Scientist: Which surface does this minibinder cover? The target is RPABC3 from Giardia intestinalis, a subunit shared by RNA polymerases I, II and III.

Target sequence: MSLYSSRFSIASFDPECVKYYDNIGRVLLESTDDPDVFLTLDYNLELYPKLNKNARSLEVQILSSISYQDFNVSADSPNYDPKLSEILHDAYPDLDYAMHGTVFEFRAVGDKVDMFISFGGLIAKLQAPAFRLERFKFGMKLYLLCCNTM

Starting binder, 76 residues: MKKFLYFLGPDESLKQYEGIAKVIKKYKPELGDLAEIFIENLKEAKENPEEFDEYEKILDDLIIEALIIIREIYRQ

The two are predicted to dock like this:
């Protein structure tokens, strides 16, 4: 079930992250669908090579569950299901990268909200007006998928 | 050729945790060392999914607490 989805343009890569952190990149993303939405995303450099300085945009989908045919996996279910690895590409043919994480903080910043998600310690910050984040809750488990990186 | 299911199984989770533990250790060495201990527990529990899940939840809580303390380094 999709909680938020948008195409994002890549505004910048954080050059300091690569200097100080093994295998961790950080990218600043600006939604092209929702001009008031920004995403700062940590990612695994080794597992997401398409996200590099030649890339200009990507689609991000934030999901509470993944479904394909008779199979459904909630982000809240037991953490490891080997069936998910078998069906994920069929469910999302343009998938380039995926993470599973937990919402751990909301912070008011002016007229917007910063929502923080930890994917085993990699951080995403989704900044949006409060109404766009209504379906998210503290402690909520979710998947973040990056698709169609161009 | 495509790798889609990062961080959805024990091997992928361990790779992620090892990476972020190095970041934590750089800014909060004692918390990073503690995270590394729990990562070794995860490696030893790799063949027992229920035990792995229990240690993973504990490690995630530790990592979240560490990130709250040092989150300003992510400029968020």
């Amino acid at each position: 079930m999709s909680l938020y989805s948008s195409r994002f343009s890549i505004a910048s890569f954080d050059p300091e992250c690569v200097k100080y952190y093994d295998n961790i990149g950080r990218v600043l993303l600006e939604s092209t669908d929702d001009p008031d939405v920004f995403l700062t995303l940590d990612y695994n450099l080794e597992l997401y090579p398409k996200l590099n300085k030649n890339a200009r945009s990507l689609e991000v989908q934030i999901l509470s569950s993944i479904s394909y045919q008779d199979f459904n996996v909630s982000a809240d279910s037991p953490n490891y299901d080997p069936k998910l690895s078998e069906i994920l590409h069929d469910a999302y043919p343009d998938l380039d990268y995926a993470m599973h994480g937990t919402v751990f903080e909301f912070r008011a910043v002016g007229d917007k909200v910063d929502m923080f998600i930890s994917f085993g310690g990699l951080i995403a910050k989704l900044q949006a007006p409060a109404f766009r984040l209504e379906r998210f809750k503290f402690g909520m488990k979710l998947y973040l998928l990056c698709c169609n990186t161009m | 050729m495509k790798k889609f299911l990062y961080f959805l199984g024990p091997d992928e989770s361990l790779k992620q945790y090892e990476g972020i533990a190095k970041v934590i250790k750089k800014y909060k060495p004692e918390l990073g060392d503690l995270a590394e201990i729990f990562i070794e527990n995860l490696k030893e529990a790799k063949e027992n999914p229920e035990e792995f899940d229990e240690y993973e939840k504990i490690l995630d809580d530790l990592i979240i607490e560490a990130l709250i303390i040092i989150r300003e380094i992510y400029r968020q």

Colleague: It covers several beta strands and the loops and helices around them, a mix of nonpolar and charged residues. Every complex here is a model and every outcome a prediction, with nothing measured.

Scientist: What does K2N+D60Y+I63Q do to the starting binder?

Colleague: It ranks lower. It removes a loop charge at position 2 and, in helix 3, trades an acid for an aromatic ring and a nonpolar side chain for an amide. Neither binder is placed reliably on the target, so contacts cannot explain the result.

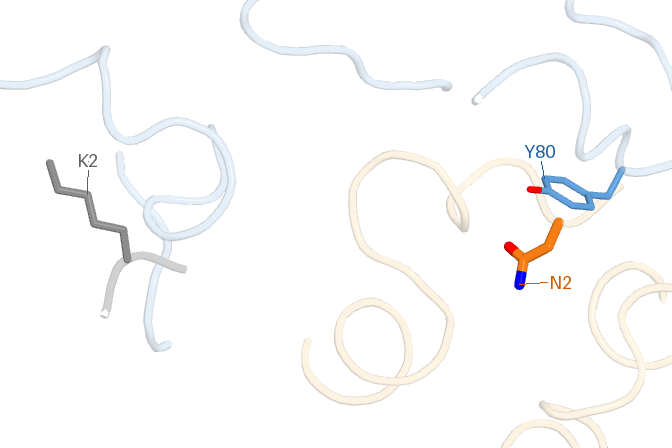
K2N near target Y80, with the old binder overlaid on the new pose; close-ups show old side chains gray, new ones orange and target residues blue. The close-ups each come from a single predicted structure, whose polar contacts are dashed; some don't hold up in repeat predictions, and the text doesn't count them.

Scientist: And F4G+Q16M+K22Q?

Colleague: The ranking hardly moves, so the start remains the incumbent, the best design so far. In this model M16 of helix 1 rests against target I24, N44 and L122, loop residue G4 grazes target L47, and Q22 has no lasting contact. None of that brings a net advantage.

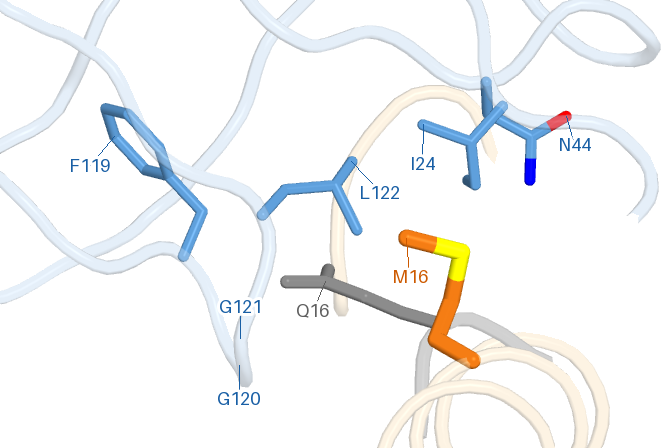
Q16M with target I24, N44 and L122.

Scientist: How does L8V+I64T+R71V fare?

Colleague: The calculation disfavors it. The loop leucine shrinks, while helix 3 gains a hydroxyl and loses a positive charge. Without a dependable pose, the cause stays open.

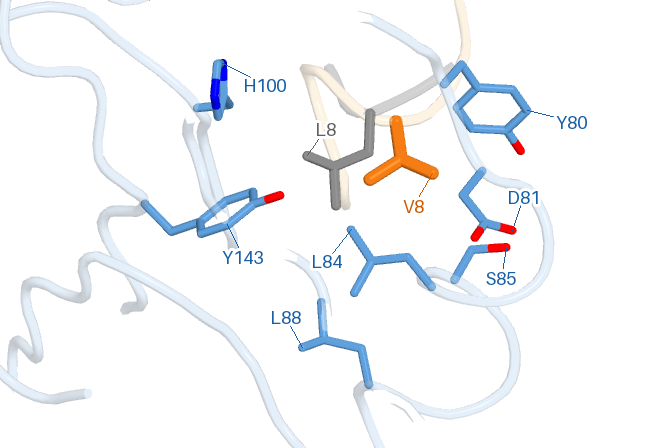
L8V with target L84, L88, H100 and Y143.

Scientist: What about I63T alone?

Colleague: It ranks worse. Threonine is smaller and more polar than isoleucine, so this helix 3 position may prefer a nonpolar side chain, though there are no trustworthy contacts to show why.

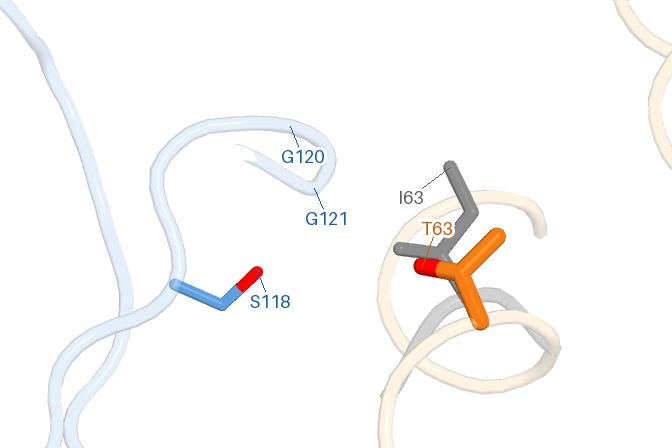
I63T with target S118, G120 and G121.

Scientist: What happens with E56K?

Colleague: Computed binding goes up, and this becomes the incumbent. The binder now has a credible pose, yet K56 in helix 3 makes no consistent target contact. The charge reversal might help through longer-range electrostatics or the binder's own fold.

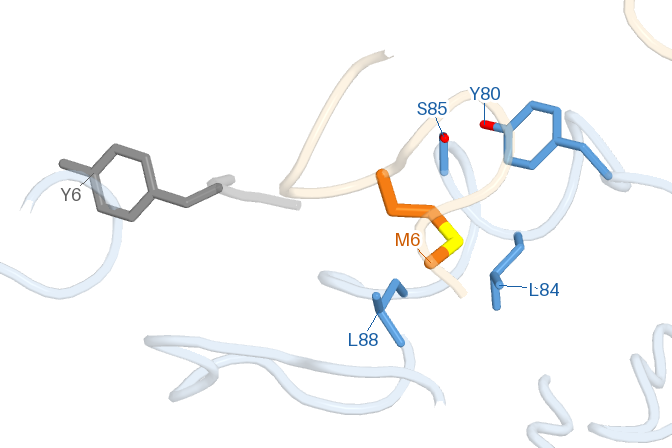
Y6M with target Y80, L84, S85 and L88.

Scientist: Before carrying anything forward, how does Y6M+Q16L+K26M, which precedes E56K, compare with the start?

Colleague: It ranks about level and is not kept. A loop aromatic becomes flexible methionine and two polar helix 1 residues become nonpolar, but the placement stays uncertain. Only E56K is carried forward.

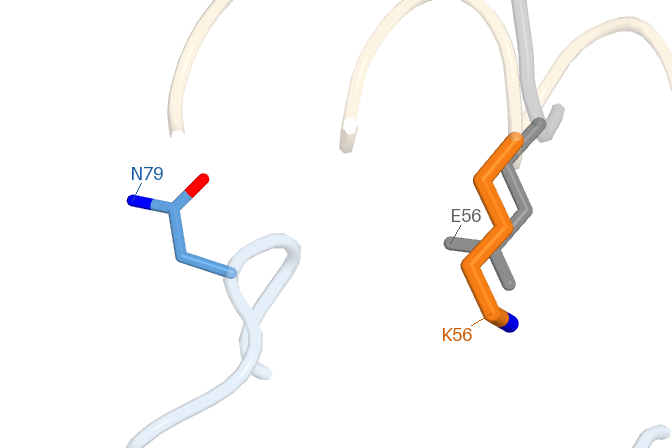
E56K with target N79.

Scientist: On that background, what does Y6T+I20Y+Y27L do?

Colleague: It ranks far lower, and the pose becomes uncertain. In the incumbent, I20 of helix 1 lies against target G121 and L122, while Y6 brushes target S85 and A98, and Y27 brushes target Y20. Tyrosine may be too bulky at position 20, but the two lost rings could matter too.

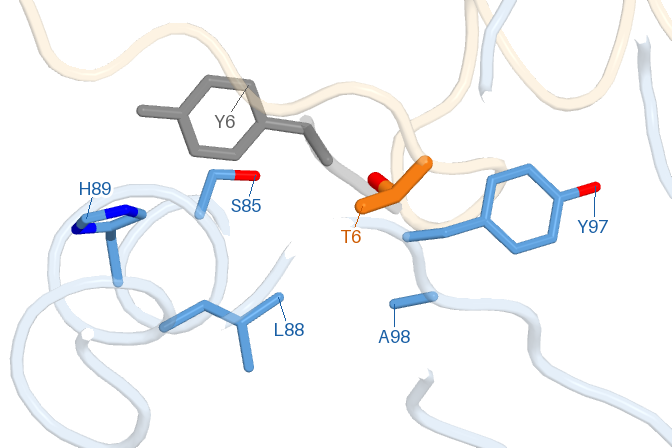
Y6T with target S85, H89, Y97 and A98.

Scientist: And K15H?

Colleague: Computed binding is essentially unchanged. K15 in helix 1 forms a salt bridge with target E46, whereas histidine only skims target N23 and E46. Binder F7 also loses target L88. That salt bridge appears dispensable, and the incumbent stays.

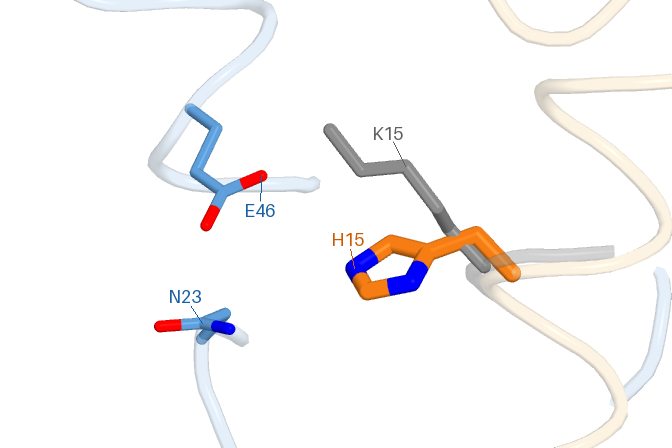
K15H with target N23 and E46.

Scientist: What comes of Y6Q+I64N+R71E?

Colleague: It is strongly disfavored, with no reliable placement. Binder I64 had covered target T102, F104 and S118, and R71 had paired with target E105, though close to target R107. Asparagine probably suits the aromatic patch poorly, and glutamate would face another acid, but their effects are not separated from that of Y6Q.

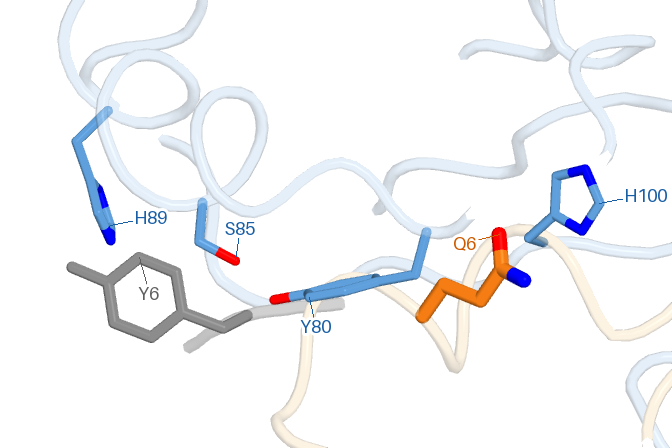
Y6Q with target Y80, S85, H89 and H100, the variant overlaid on the earlier pose.

Scientist: How about F7M?

Colleague: It ranks about the same. The loop phenylalanine contacts target L84, L88, A98 and M99. Methionine meets target L47, M99 and L122, and its backbone hydrogen-bonds to that of target A98. The gains and losses seem to cancel.

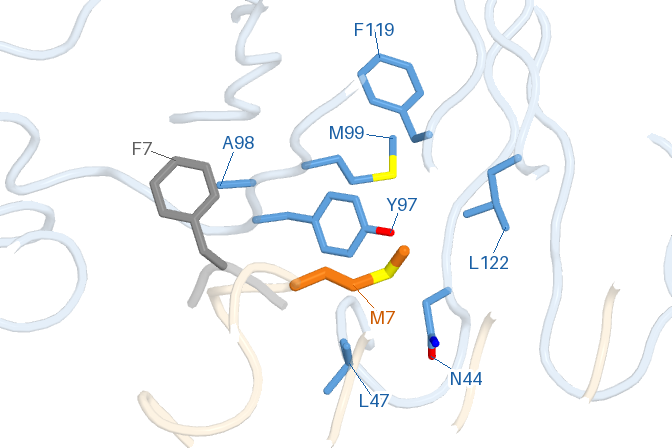
F7M with target L47, A98, M99 and L122.

Scientist: And L5Y, in the same loop?

Colleague: The calculation has no real preference. Leucine lies against target L95 and Y97, while tyrosine reaches target L88, and binder F7 exchanges that residue for target F119. The loop seems to allow alternative packing, and L5 stays.

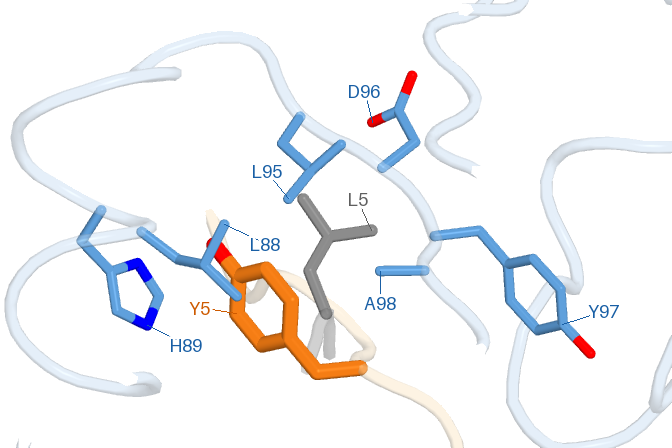
L5Y with target L88, L95 and Y97.

Scientist: What does E12I+V23I+R71A give?

Colleague: Computed binding drops sharply, and the pose is no longer dependable. In helix 1, E12 had grazed target L47 and V23 had rested on target Y21. Alanine cannot keep R71's salt bridge to target E105, which may contribute alongside the helix 1 substitutions.

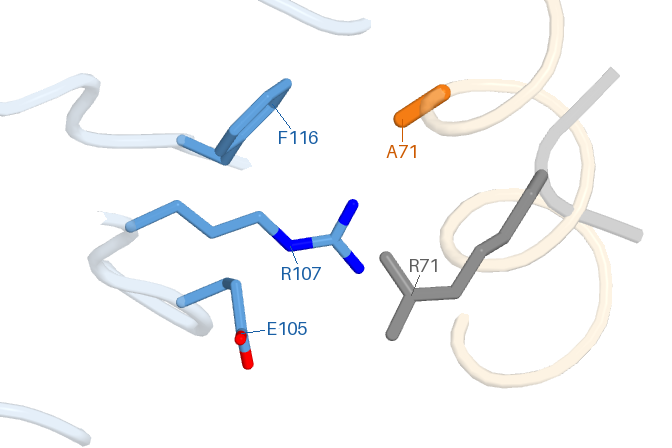
R71A with target E105, R107 and F116.

Scientist: What about F7N+S13M+G19K?

Colleague: It ranks far higher, and all three substitutions carry forward. The pose shifts. N7 contacts target L47 and M99 and forms a backbone hydrogen bond with target A98. In helix 1, K19 bonds to the backbone of target D22 and pairs with target E46, where glycine had no stable contact; position 13 has none before or after. Binder F4 gains a backbone hydrogen bond to target H89, L5 gains target L84 and S85, and R71 loses its salt bridge. No single substitution earns the credit, and F7M made the A98 bond without a gain.

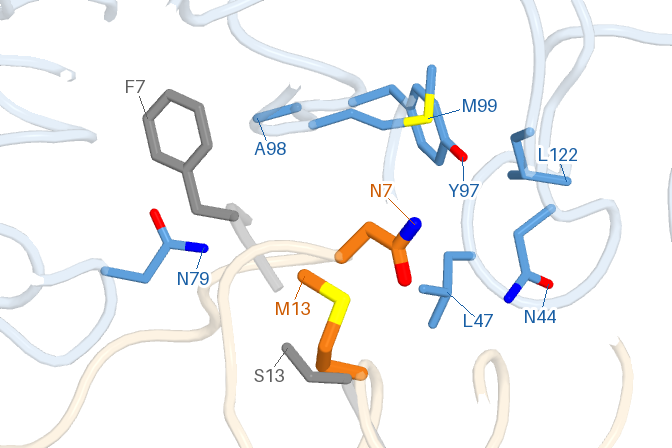
F7N+S13M with target L47, N79, A98 and M99, the old binder overlaid on the new pose.

Scientist: From there, how does K3E+M13R+D60N do?

Colleague: It ranks much worse and cannot be placed with confidence. Loop residue K3 had leaned on target H89, D60 had just reached target G120, and M13 had no regular partner. All three substitutions alter charge, but these sparse contacts do not explain so large a fall.

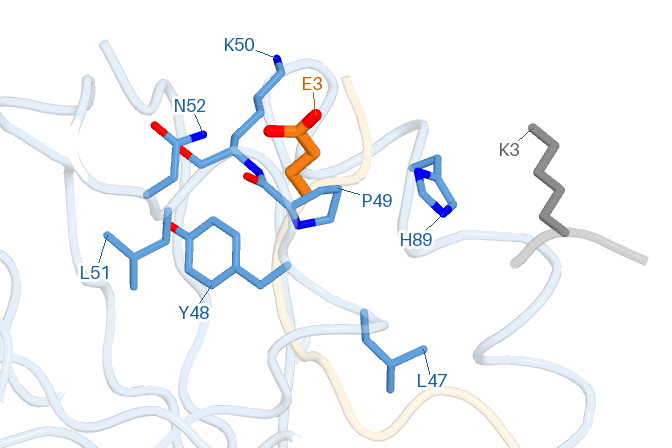
K3E with target L47, K50 and H89, the variant overlaid on the earlier pose.

Scientist: And K19N+I20T+D53S?

Colleague: The modelled interface improves, making this the incumbent. I20 had contacted target Y21 and G121; T20 fits against target G120 and G121 and hydrogen-bonds to the G120 backbone. Glycines leave backbone accessible, which may suit a small hydroxyl side chain. N19 keeps the bond to target D22 without the salt bridge, while S53 in helix 3 only brushes target P78 and N79, losing aspartate's hydrogen bond. Binder R71 regains target E105, and Q16 loses its bonds to the backbone of target F119 and G120. The gain belongs to the whole set.

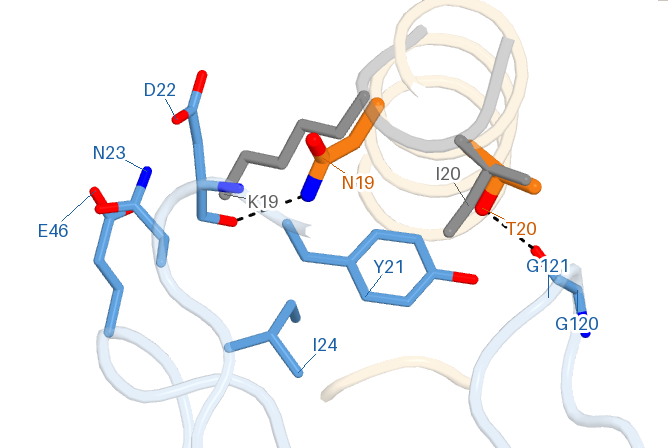
I20T+K19N with target Y21, D22, E46, G120 and G121.

Scientist: What is the effect of Q16N+V23W+P49S?

Colleague: Computed binding goes down. N16 hydrogen-bonds to the backbone of target F119 and G120 in place of glutamine's packing against target L122, and W23 bonds to target Y21 but gives up Y20. Position 49 stays peripheral. Meanwhile binder Y6, Y27 and R71 lose target H89, Y20 and E105 respectively, which may outweigh the new hydrogen bonds.

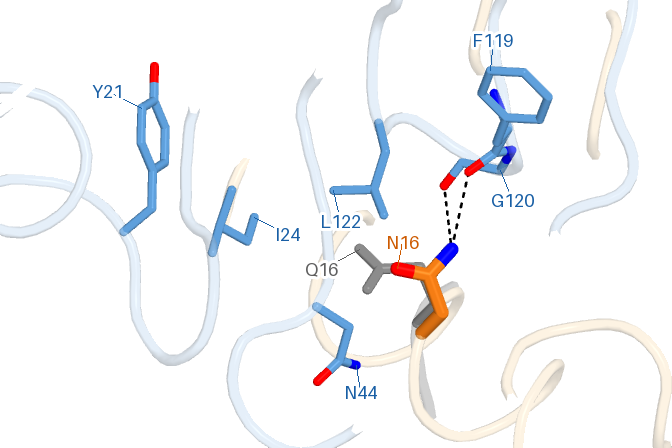
Q16N with target F119, G120 and L122.

Scientist: How does L8I+I63H+L67H compare?

Colleague: The modelled interface deteriorates badly. I8 keeps leucine's partners and adds target L84, H63 still meets target G120 and adds G121, and H67 still meets target I123. Binder Y74 gains contacts, but V23 and Y27 lose target Y20, and I64 loses target S118. Burying polar histidines in place of aliphatic side chains may be costly even when contact persists.

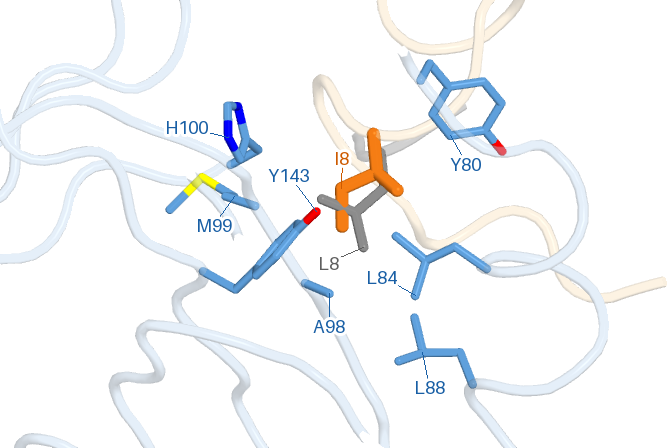
L8I with target L84, A98, M99, H100 and Y143.

Scientist: And Y6R+V23Y+Y74L?

Colleague: It is disfavored. Y6 had spread across target H89 and L95 through A98, whereas arginine merely grazes target L47. Y23 keeps valine's partners, and L74 loses light contacts with target R26 and I123. Binder F4 and N7 pick up some packing, but the backbone bond to target A98 goes, as do Y27's contact with target Y20 and L67's with target I123. The ring at position 6 plausibly helps seat the loop.

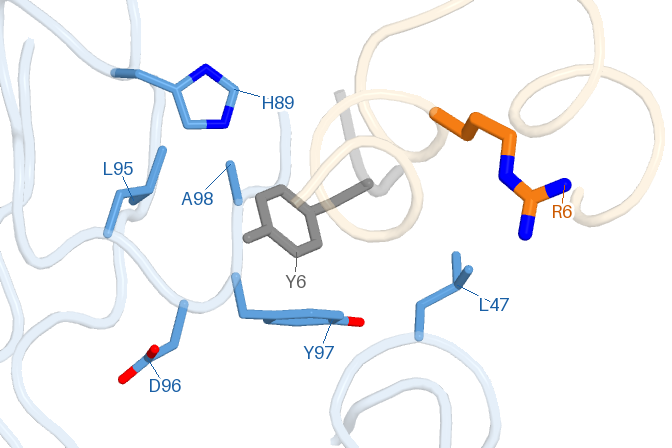
Y6R with target L47, H89, L95, Y97 and A98.

Scientist: What does S53G+I64L+R71S do?

Colleague: It ranks far lower. L64 keeps target T102 and F104 but misses S118, S71 loses the salt bridge to target E105, and binder Y6 loses target A98. G53 just skims target P78, and glycine may loosen helix 3. Shape, charge and helix stability could all contribute.

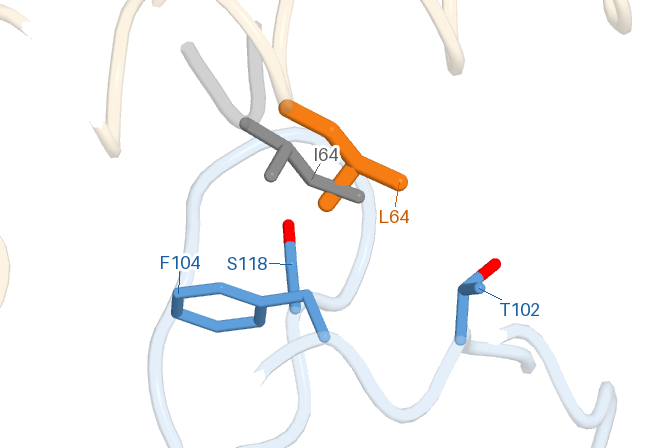
I64L with target T102, F104 and S118.

Scientist: Which design is best overall?

Colleague: The one carrying F7N+S13M+G19N+I20T+D53S+E56K, which ranks far above the start and has a confidently predicted interface.

Its sequence: MKKFLYNLGPDEMLKQYENTAKVIKKYKPELGDLAEIFIENLKEAKENPEEFSEYKKILDDLIIEALIIIREIYRQ

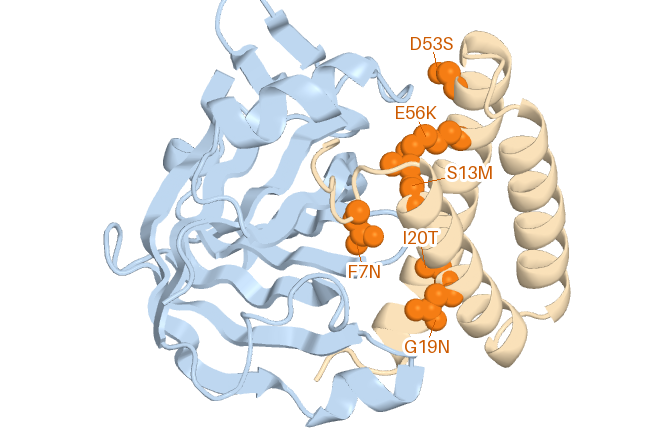
The whole final complex, target pale blue and binder pale orange, with side chains that differ from the start as orange spheres.

Scientist: So what does this target want from a binder?

Colleague: The predictions favor three contact regions. First, the binder's early loop lies along a target strand, with aromatic Y6 over target H89 and L95 through A98, position 7 bonded backbone to backbone with target A98, and aliphatic L8 against target M99, H100 and Y143.

Second, helix 1 offers compact polar side chains, N19 and T20, to the backbone of target D22 and G120, while V23 and Y27 cover the target's Y20 and Y21 patch.

Third, helix 3 presents aliphatic I63, I64, L67 and I68 to target G120, F104, I123 and their neighbours, with R71 beside target E105. Lysine is favored over glutamate at binder position 56 despite lacking steady contact.

The calculation tolerates some variation at binder positions 5, 7 and 15. It disfavors designs that put polar residues on helix 3's nonpolar face or replace R71, and usually those that remove the Y6 ring. Most of those substitutions come in groups, so their individual costs remain inferences.